# Fitting a nanobody to a polyhydroxyalkanoic acid system protein

The site on this polyhydroxyalkanoic acid system protein from Planctomycetia mixes aliphatic and aromatic side chains with arginines and polar loop residues. A binder has to cover the greasy surface without stranding the polar groups beside it. The binder here was a 119-residue nanobody (VHH).

Target sequence: MANYYVVVPHALGQDEALARLQRFLEDIERRYAPQVSDVRGEWEQNRLEFGFVASGLSIDGAMVVEHESVEVSGPLPLIAAMFRGRIEQTIRDELARLLQ

Starting nanobody: QVQLVESGGGLVQAGGTLKLSCAASGSISDLDVLAWYRQAPGKQRELVASITSDGTIYYADSVKGRFTISKDNAENTLYLRMNSLKPEDTAVYYCKAAEFLGFRLYEYWGQGTQVTVSS

A model of the two together, with the target as the first chain:
Amino acid sequence: MANYYVVVPHALGQDEALARLQRFLEDIERRYAPQVSDVRGEWEQNRLEFGFVASGLSIDGAMVVEHESVEVSGPLPLIAAMFRGRIEQTIRDELARLLQ
Amino acid sequence: QVQLVESGGGLVQAGGTLKLSCAASGSISDLDVLAWYRQAPGKQRELVASITSDGTIYYADSVKGRFTISKDNAENTLYLRMNSLKPEDTAVYYCKAAEFLGFRLYEYWGQGTQVTVSS
Repeated sequence: MANYYVVVPHALGQDEALARLQRFLEDIERRYAPQVSDVRGEWEQNRLEFGFVASGLSIDGAMVVEHESVEVSGPLPLIAAMFRGRIEQTIRDELARLLQ
Repeated sequence: QVQLVESGGGLVQAGGTLKLSCAASGSISDLDVLAWYRQAPGKQRELVASITSDGTIYYADSVKGRFTISKDNAENTLYLRMNSLKPEDTAVYYCKAAEFLGFRLYEYWGQGTQVTVSS
């Protein structure tokens, strides 16, 4: 099983970063419709467990909001792993947008 | 849009060698996946070999050790060297390229080249 891993630094502090990142899944769903579907997520403190389907590829993961960074990681099925770098870059871009 | 054109197919006796080429109309260095598929009569199209942009290579078990995938970024060409060919390798071979941009999968296919391996 392959994995993806994204880390984005920020200087907002944990509370402000967490507040902004509440919109992460909504922004992904809205920005990438209709190729993104089955969006789901559950926050517990500073951790979001999430998943969605992108062009038929299941993308699951967890986001952890830290004081100076945000980390996102998860498994990739074999077919999705062929596009790991692009998946990571798109997630990185969305995090950066929210954290700027 | 990337256009892909295969060449190098033909008739060869069992045990023989062929080298397939797939010429791309644009840069292949930006594509996430380059692959060869084949489709034998009456069967579904199957993945034969692939190479990702980071250089990771995959082979189907049926061809491992006999086929070699490679690419030339300067010539925008993907290759498949096929050694020790068997009659069961007879198929139309397709070149495929793919990229995943903004969570959208883009796939590009060639028209195919026939490979026939005689007993």

Numbering runs sequentially along each chain rather than following an antibody scheme. Nothing was measured: the structures were predicted, and each effect came from comparing the modelled interfaces.

At the start, CDR3 reached across the target's helices, strands and loops, while CDR1 and CDR2 lay against the helical stretch from M82 to R86. Every change below was made in the nanobody and judged against the working design, the best one up to that point.

## 1. F100->I

F100->I made the modelled interaction much weaker. In CDR3, the phenylalanine had rested against the target's A54, L57, F83 and I87, whereas the mutant could not be placed reliably. Isoleucine is also hydrophobic, so its shape, branched right beside the backbone, may have been the difficulty. The starting design stayed in place.

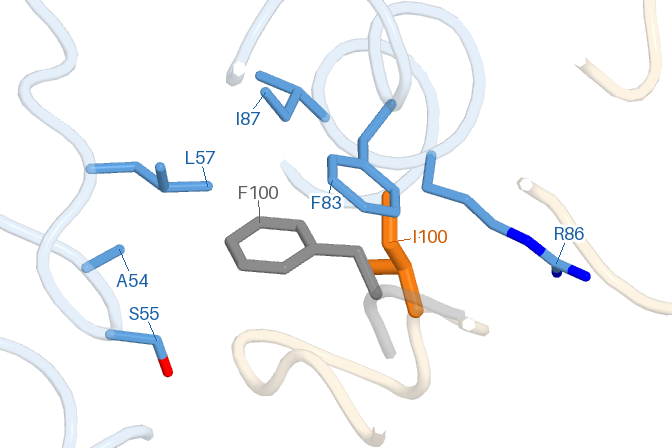
F100->I laid onto the earlier pose near target A54, L57, F83 and I87, with the old side chain gray, the new one orange and target residues blue. Each close-up shows one of several predicted models, with close polar atoms joined by dashes; the text follows the consensus of the predictions, so the two can differ.

## 2. E99->L

E99->L was computed to be favorable and gave the new working design. This CDR3 glutamate had only grazed the target's F83, and leucine brushed both F83 and R86. Such light contacts explain little, though removing a charge from beside an aromatic ring may have helped.

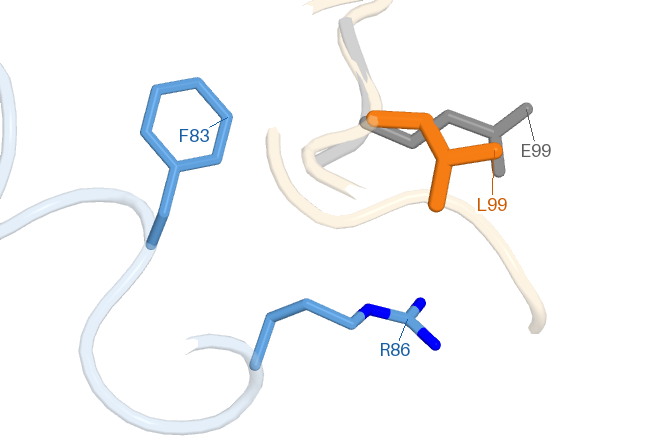
E99->L beside target F83 and R86.

## 3. F100->L, L101->I, G102->D

With F100->L, L101->I and G102->D together in CDR3, the modelled interaction got stronger, and all three were carried forward. L100 kept the contacts with the target's L57, F83 and I87, giving up A54 and adding R86. Position 101 still only skimmed R86. D102 preserved the glycine's backbone hydrogen bond to target Q35 and added a side chain against target Y32. That extra coverage may have contributed, but no change was tested alone.

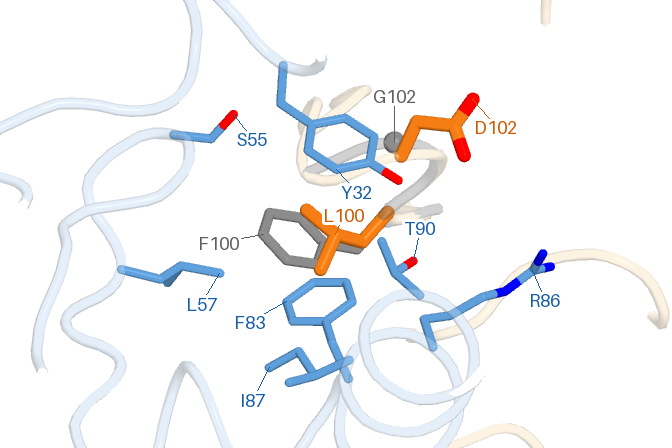
F100->L and G102->D among target Y32, L57, F83, R86 and I87.

## 4. R104->T

R104->T left the modelled interaction essentially unchanged. The CDR3 arginine had both lain against the target's Q35 and hydrogen-bonded to it, and threonine retained just the bond. The long, charged side chain therefore seemed dispensable, but with no gain the working design kept it.

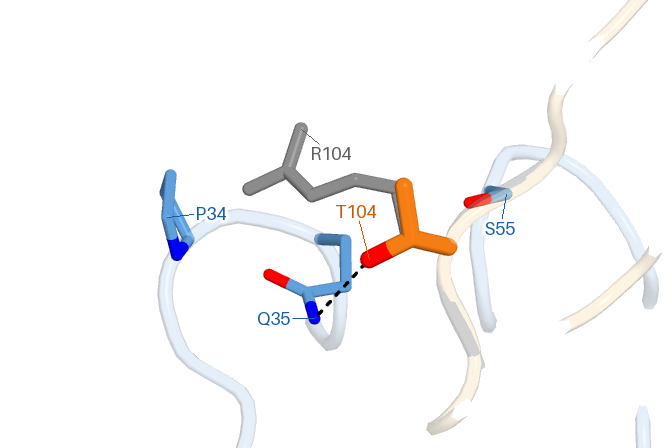
R104->T near target P34, Q35 and S55.

## 5. D32->E, T52->S, L100->F

The combination of D32->E, T52->S and L100->F was computed to be strongly unfavorable and was dropped. In CDR1, E32 maintained the salt bridge to target R86 and the contact with F83. In CDR2, serine lacked the threonine's methyl group and hardly reached target M82. F100 lost the leucine's contact with R86, although earlier designs had accommodated phenylalanine there. These modest differences did not clearly account for so large a loss.

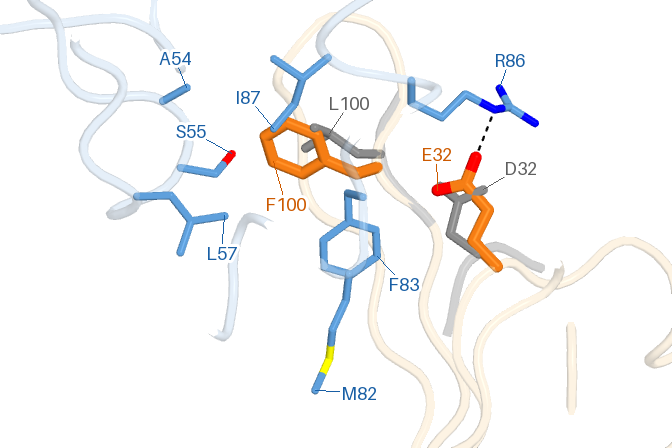
L100->F and D32->E near target L57, M82, F83, R86 and I87.

## 6. D32->S, F103->V

Pairing D32->S with F103->V weakened the modelled interaction sharply, leaving no dependable binding geometry. The nanobody's D32 had supplied the salt bridge to target R86, and its F103, in CDR3, had sat among the target's Y32, V36, F52, A54, I59 and T90. Serine has no charge and valine has far less reach, so either could have been responsible. Neither was kept.

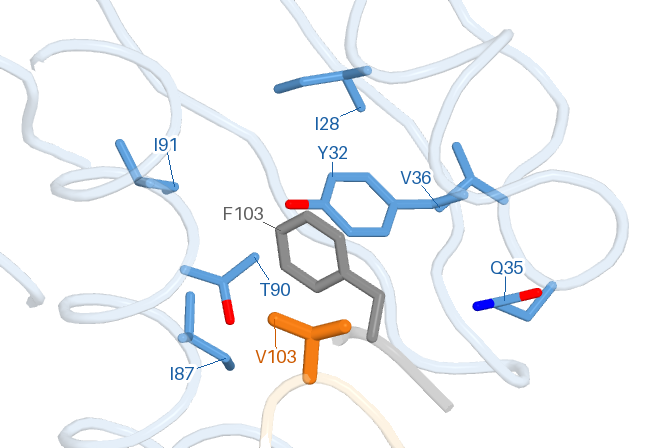
F103->V laid onto the earlier pose near target I28, Y32, V36 and T90.

## 7. D102->F, L105->Q

D102->F with L105->Q was also computed to be highly unfavorable, and this CDR3 mutant, which had no trustworthy placement, was set aside. D102 had touched target Y32 and L105 had covered target F83, while their backbones bonded to Q35 and S55 respectively. A bulky ring might have crowded the loop, or a polar amide might have suited F83 poorly.

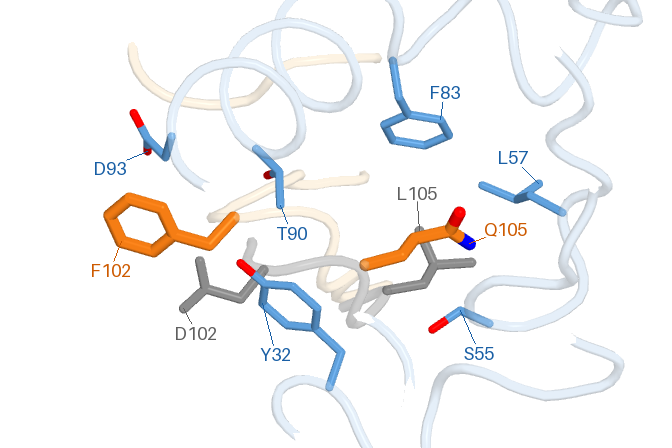
D102->F and L105->Q laid onto the earlier pose near target Y32, S55, L57 and F83.

## 8. D32->Y

On its own, D32->Y made the modelled interaction far weaker and was rejected. The aspartate had fitted against the target's F83 and R86, pairing with the arginine's charge, whereas the mutant's position was uncertain. Tyrosine is neutral and much larger, so lost charge and crowding were both plausible causes.

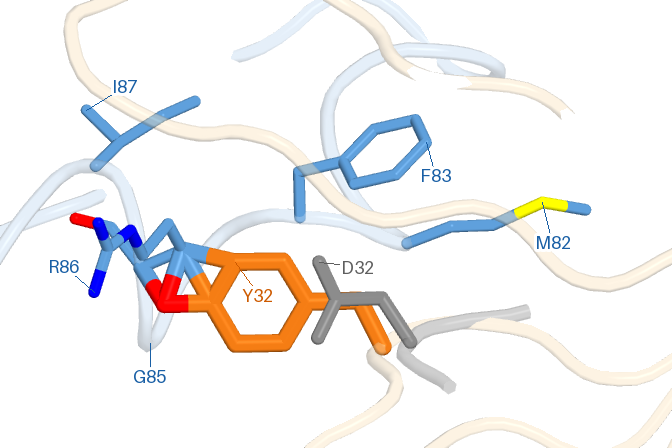
D32->Y near target M82, F83, R86 and I87.

## 9. V33->I, F103->V

The mutant carrying V33->I and F103->V had a much weaker modelled interaction and was discarded. V33, in CDR1, had leaned on the target's M82 and F83, but no credible complex emerged to show what isoleucine did there. F103->V had now appeared in two large losses, which cast suspicion on removing the ring without isolating its effect.

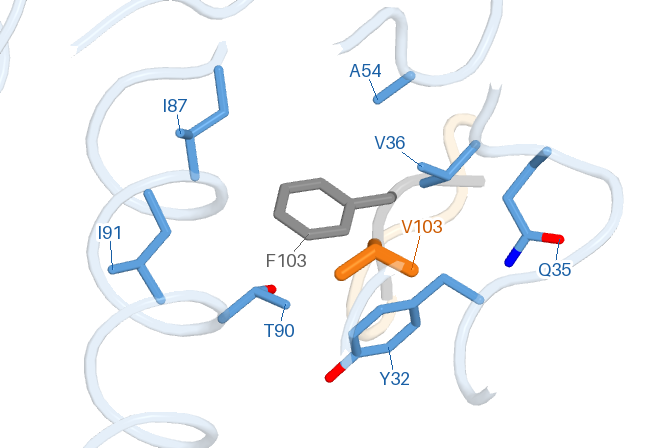
F103->V laid onto the earlier pose near target Y32, V36, A54 and T90.

## 10. S50->I, F103->I

S50->I plus F103->I was computed to be very unfavorable, so the working design stood. In CDR2, I50 made fuller contact with target M82 than serine had. I103 held its backbone bond to target S55 and still met Y32, V36, A54 and T90, but no longer reached F52 or I59. Elsewhere, L100 lost target I87 and D102 lost its bond to Q35. An underfilled pocket may have let CDR3 shift, though the two changes were not separated.

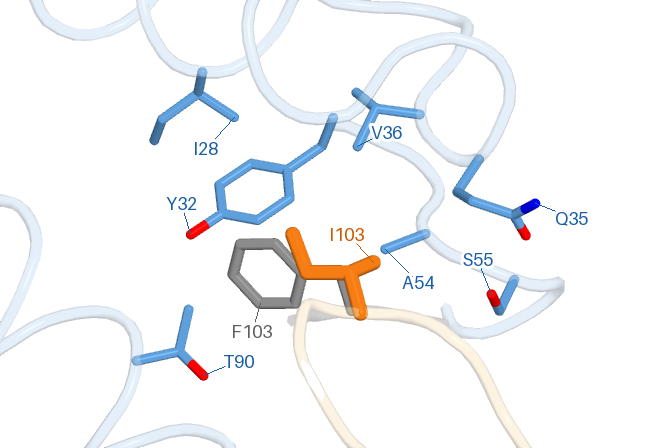
F103->I among target Y32, V36, A54, S55 and T90.

## 11. F103->Y, L105->V

Under F103->Y and L105->V, the modelled interaction weakened greatly, and neither change was retained. With no reliable complex, only the old contacts offered clues. Tyrosine would bring a hydroxyl into the largely nonpolar pocket that F103 had occupied, and valine might fall short of target F83, which L105 had covered.

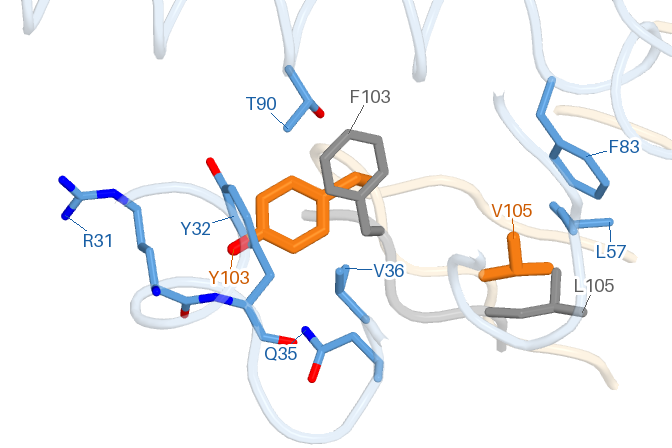
F103->Y and L105->V laid onto the earlier pose near target Y32, V36, L57 and F83.

## 12. L100->D

L100->D proved strongly unfavorable in the computation and was dropped, the mutant finding no convincing position on the target. Leucine had nestled among the target's L57, F83, I87 and R86. Although an aspartate might in principle pair with that arginine, the cost of burying a carboxylate among the hydrophobic neighbors probably dominated.

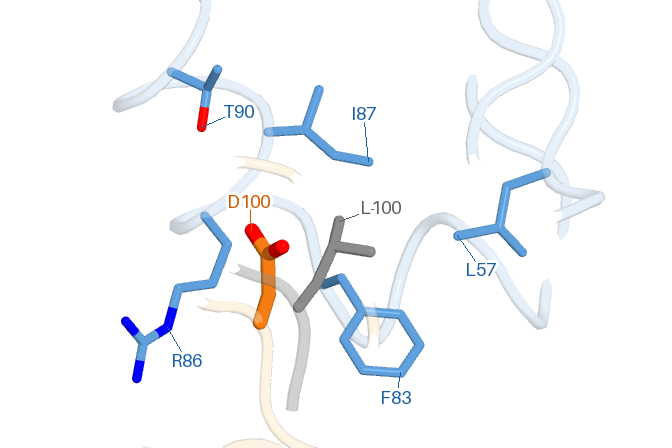
L100->D laid onto the earlier pose near target L57, F83, R86 and I87.

## 13. S50->F

S50->F strengthened the modelled interaction and joined the working design. Where serine had scarcely reached target M82, the ring lay against both M82 and L78. The nanobody's framework residue L47 also came into contact with M82, and the L100 backbone gained a hydrogen bond to target R86. The phenylalanine seemed to fill a gap over a hydrophobic helical surface, letting the partners settle together.

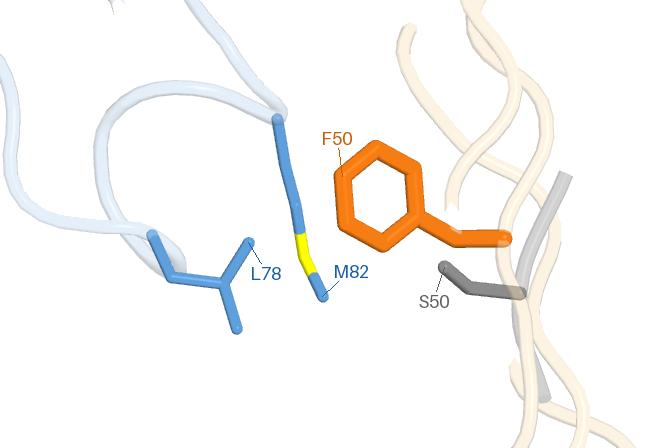
S50->F beside target L78 and M82.

## 14. F103->N

After F103->N, the modelled interaction was far weaker, and phenylalanine was kept. The ring had spanned the pocket from the target's Y32 and V36 to F52 and I59, while the mutant could not be positioned with any certainty. A small, polar amide presumably could neither fill that space nor make up for the water it shed.

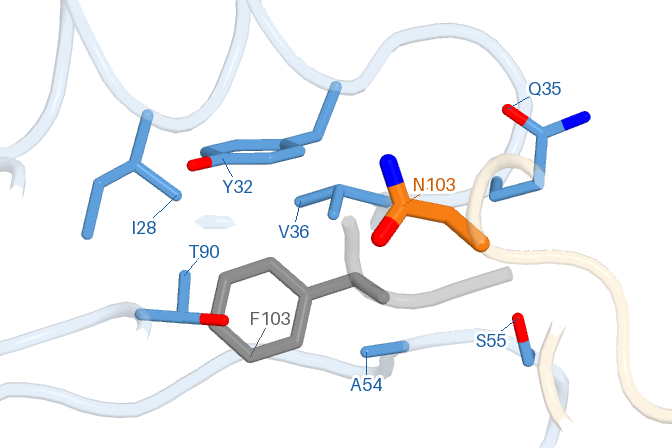
F103->N near target I28, Y32, V36, A54 and T90.

## 15. T56->Y, Y58->L, L100->H

Together, T56->Y, Y58->L and L100->H were computed to be heavily unfavorable and were abandoned. In CDR2, T56 had only grazed target R84, while Y58 had covered target L78. Histidine put a polar ring where L100 had met the target's L57, F83 and I87. That echoed the aspartate result, but with simultaneous changes and no dependable structure, the cause stayed open.

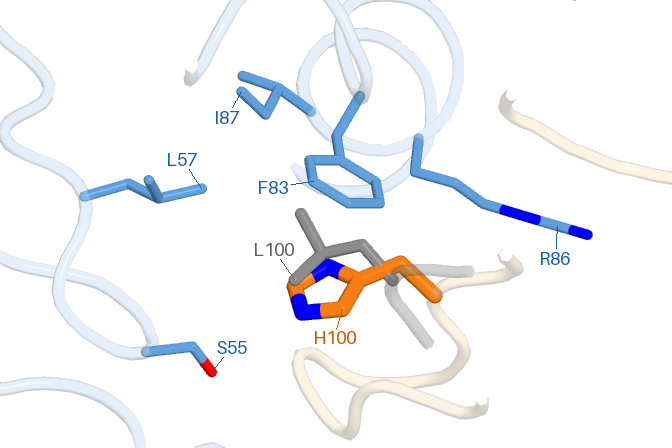
L100->H near target L57, F83, R86 and I87.

## 16. F103->Y

Tested alone, F103->Y still weakened the modelled interaction severely and was not adopted. Tyrosine kept most of the phenylalanine's contacts and the backbone bond to target S55, but touched I28 instead of I59. As in the I103 mutant, L100 lost target I87 and D102 lost its bond to Q35. The extra hydroxyl apparently reseated the ring and disturbed the loop, suggesting that the pocket demanded a precise fit beyond aromatic character.

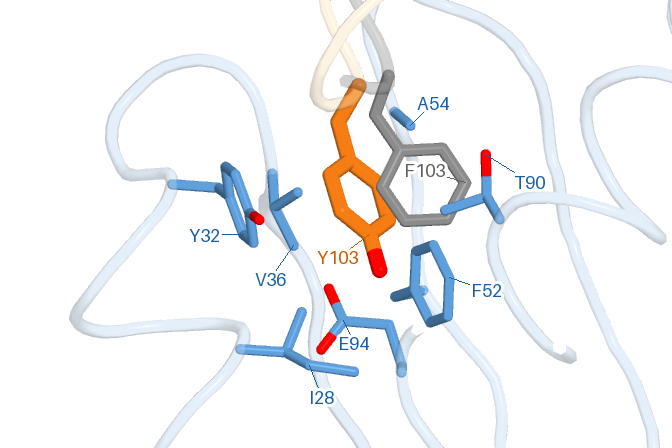
F103->Y among target I28, Y32, V36, F52, A54 and T90.

## 17. D30->W

D30->W was computed to be roughly neutral, and the working design kept its aspartate. Both side chains made only glancing contact with target R86. This CDR1 position apparently lay too far out on the rim for charge or bulk to matter much.

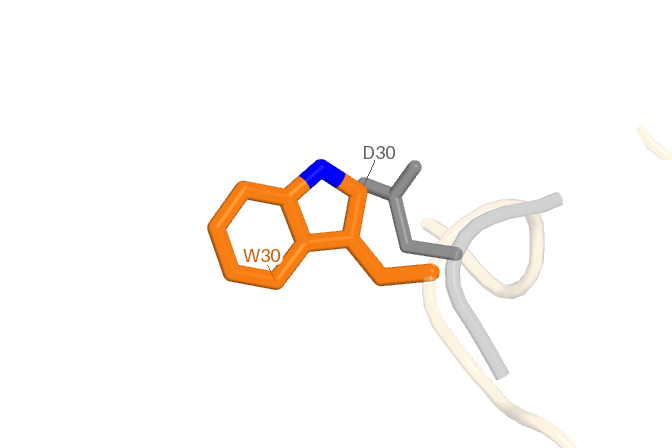
D30->W, with no target residue close enough to be drawn.

## 18. V33->S, D54->E

With V33->S and D54->E, the modelled interaction grew stronger, and both entered the working design. S33 stayed against target M82 but gave up the valine's contact with F83. In CDR2, E54 kept the aspartate's salt bridge to target R84 and added a hydrogen bond to the backbone of G85, while L100 lost its backbone bond to R86. The glutamate's longer reach offered a plausible explanation, although the serine's share was unknown.

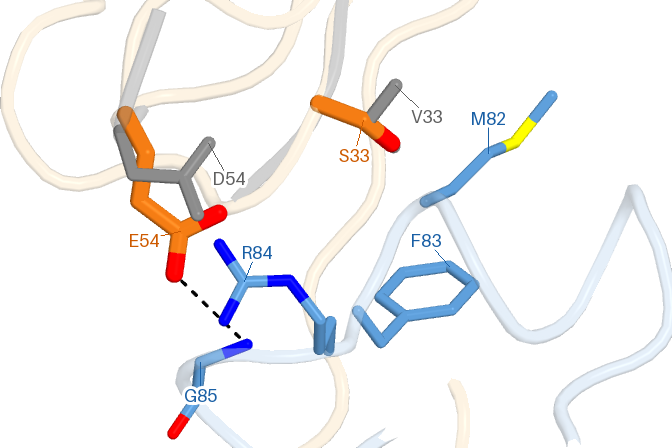
V33->S and D54->E near target M82, F83, R84 and G85.

## What this target wants from a binder

That last mutant was the best overall, with a confidently modelled interface and a far stronger predicted interaction than the starting nanobody. It carried V33->S, S50->F, D54->E, E99->L, F100->L, L101->I and G102->D.

Final nanobody: QVQLVESGGGLVQAGGTLKLSCAASGSISDLDSLAWYRQAPGKQRELVAFITSEGTIYYADSVKGRFTISKDNAENTLYLRMNSLKPEDTAVYYCKAALLIDFRLYEYWGQGTQVTVSS

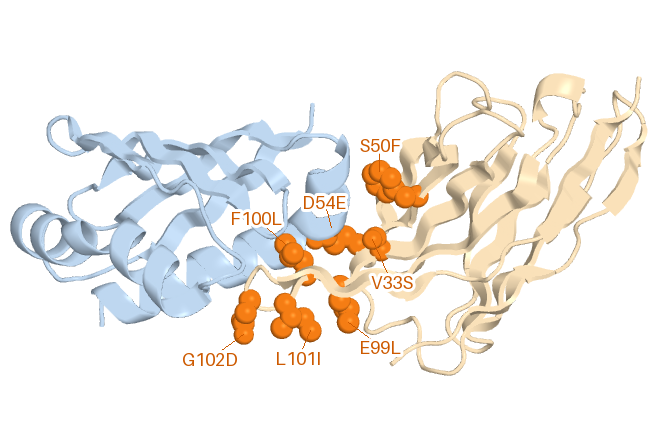
The whole final complex, with the target pale blue, the nanobody pale orange and side chains that differ from the start as orange spheres.

The predictions favored a hydrophobic CDR3 core. Binder position 103 wanted phenylalanine in the pocket lined by target Y32, V36, F52, A54, I59 and T90. Position 100 suited leucine or phenylalanine against target L57, F83 and I87. Binder L105 also covered F83, though it was never varied alone, and backbone hydrogen bonds tied the loop to target Q35 and S55.

Beyond that core, the models favored phenylalanine at binder position 50, over target L78 and M82, and leucine over glutamate at 99. The best design also met the target's arginines with acids, D32 pairing with R86 and E54 with R84. Binder positions 30 and 104 each tolerated a very different side chain.

The predictions argued against replacing F103, even with tyrosine, against isoleucine or aspartate at position 100, and against exchanging the binder's D32 for a bulky, neutral ring.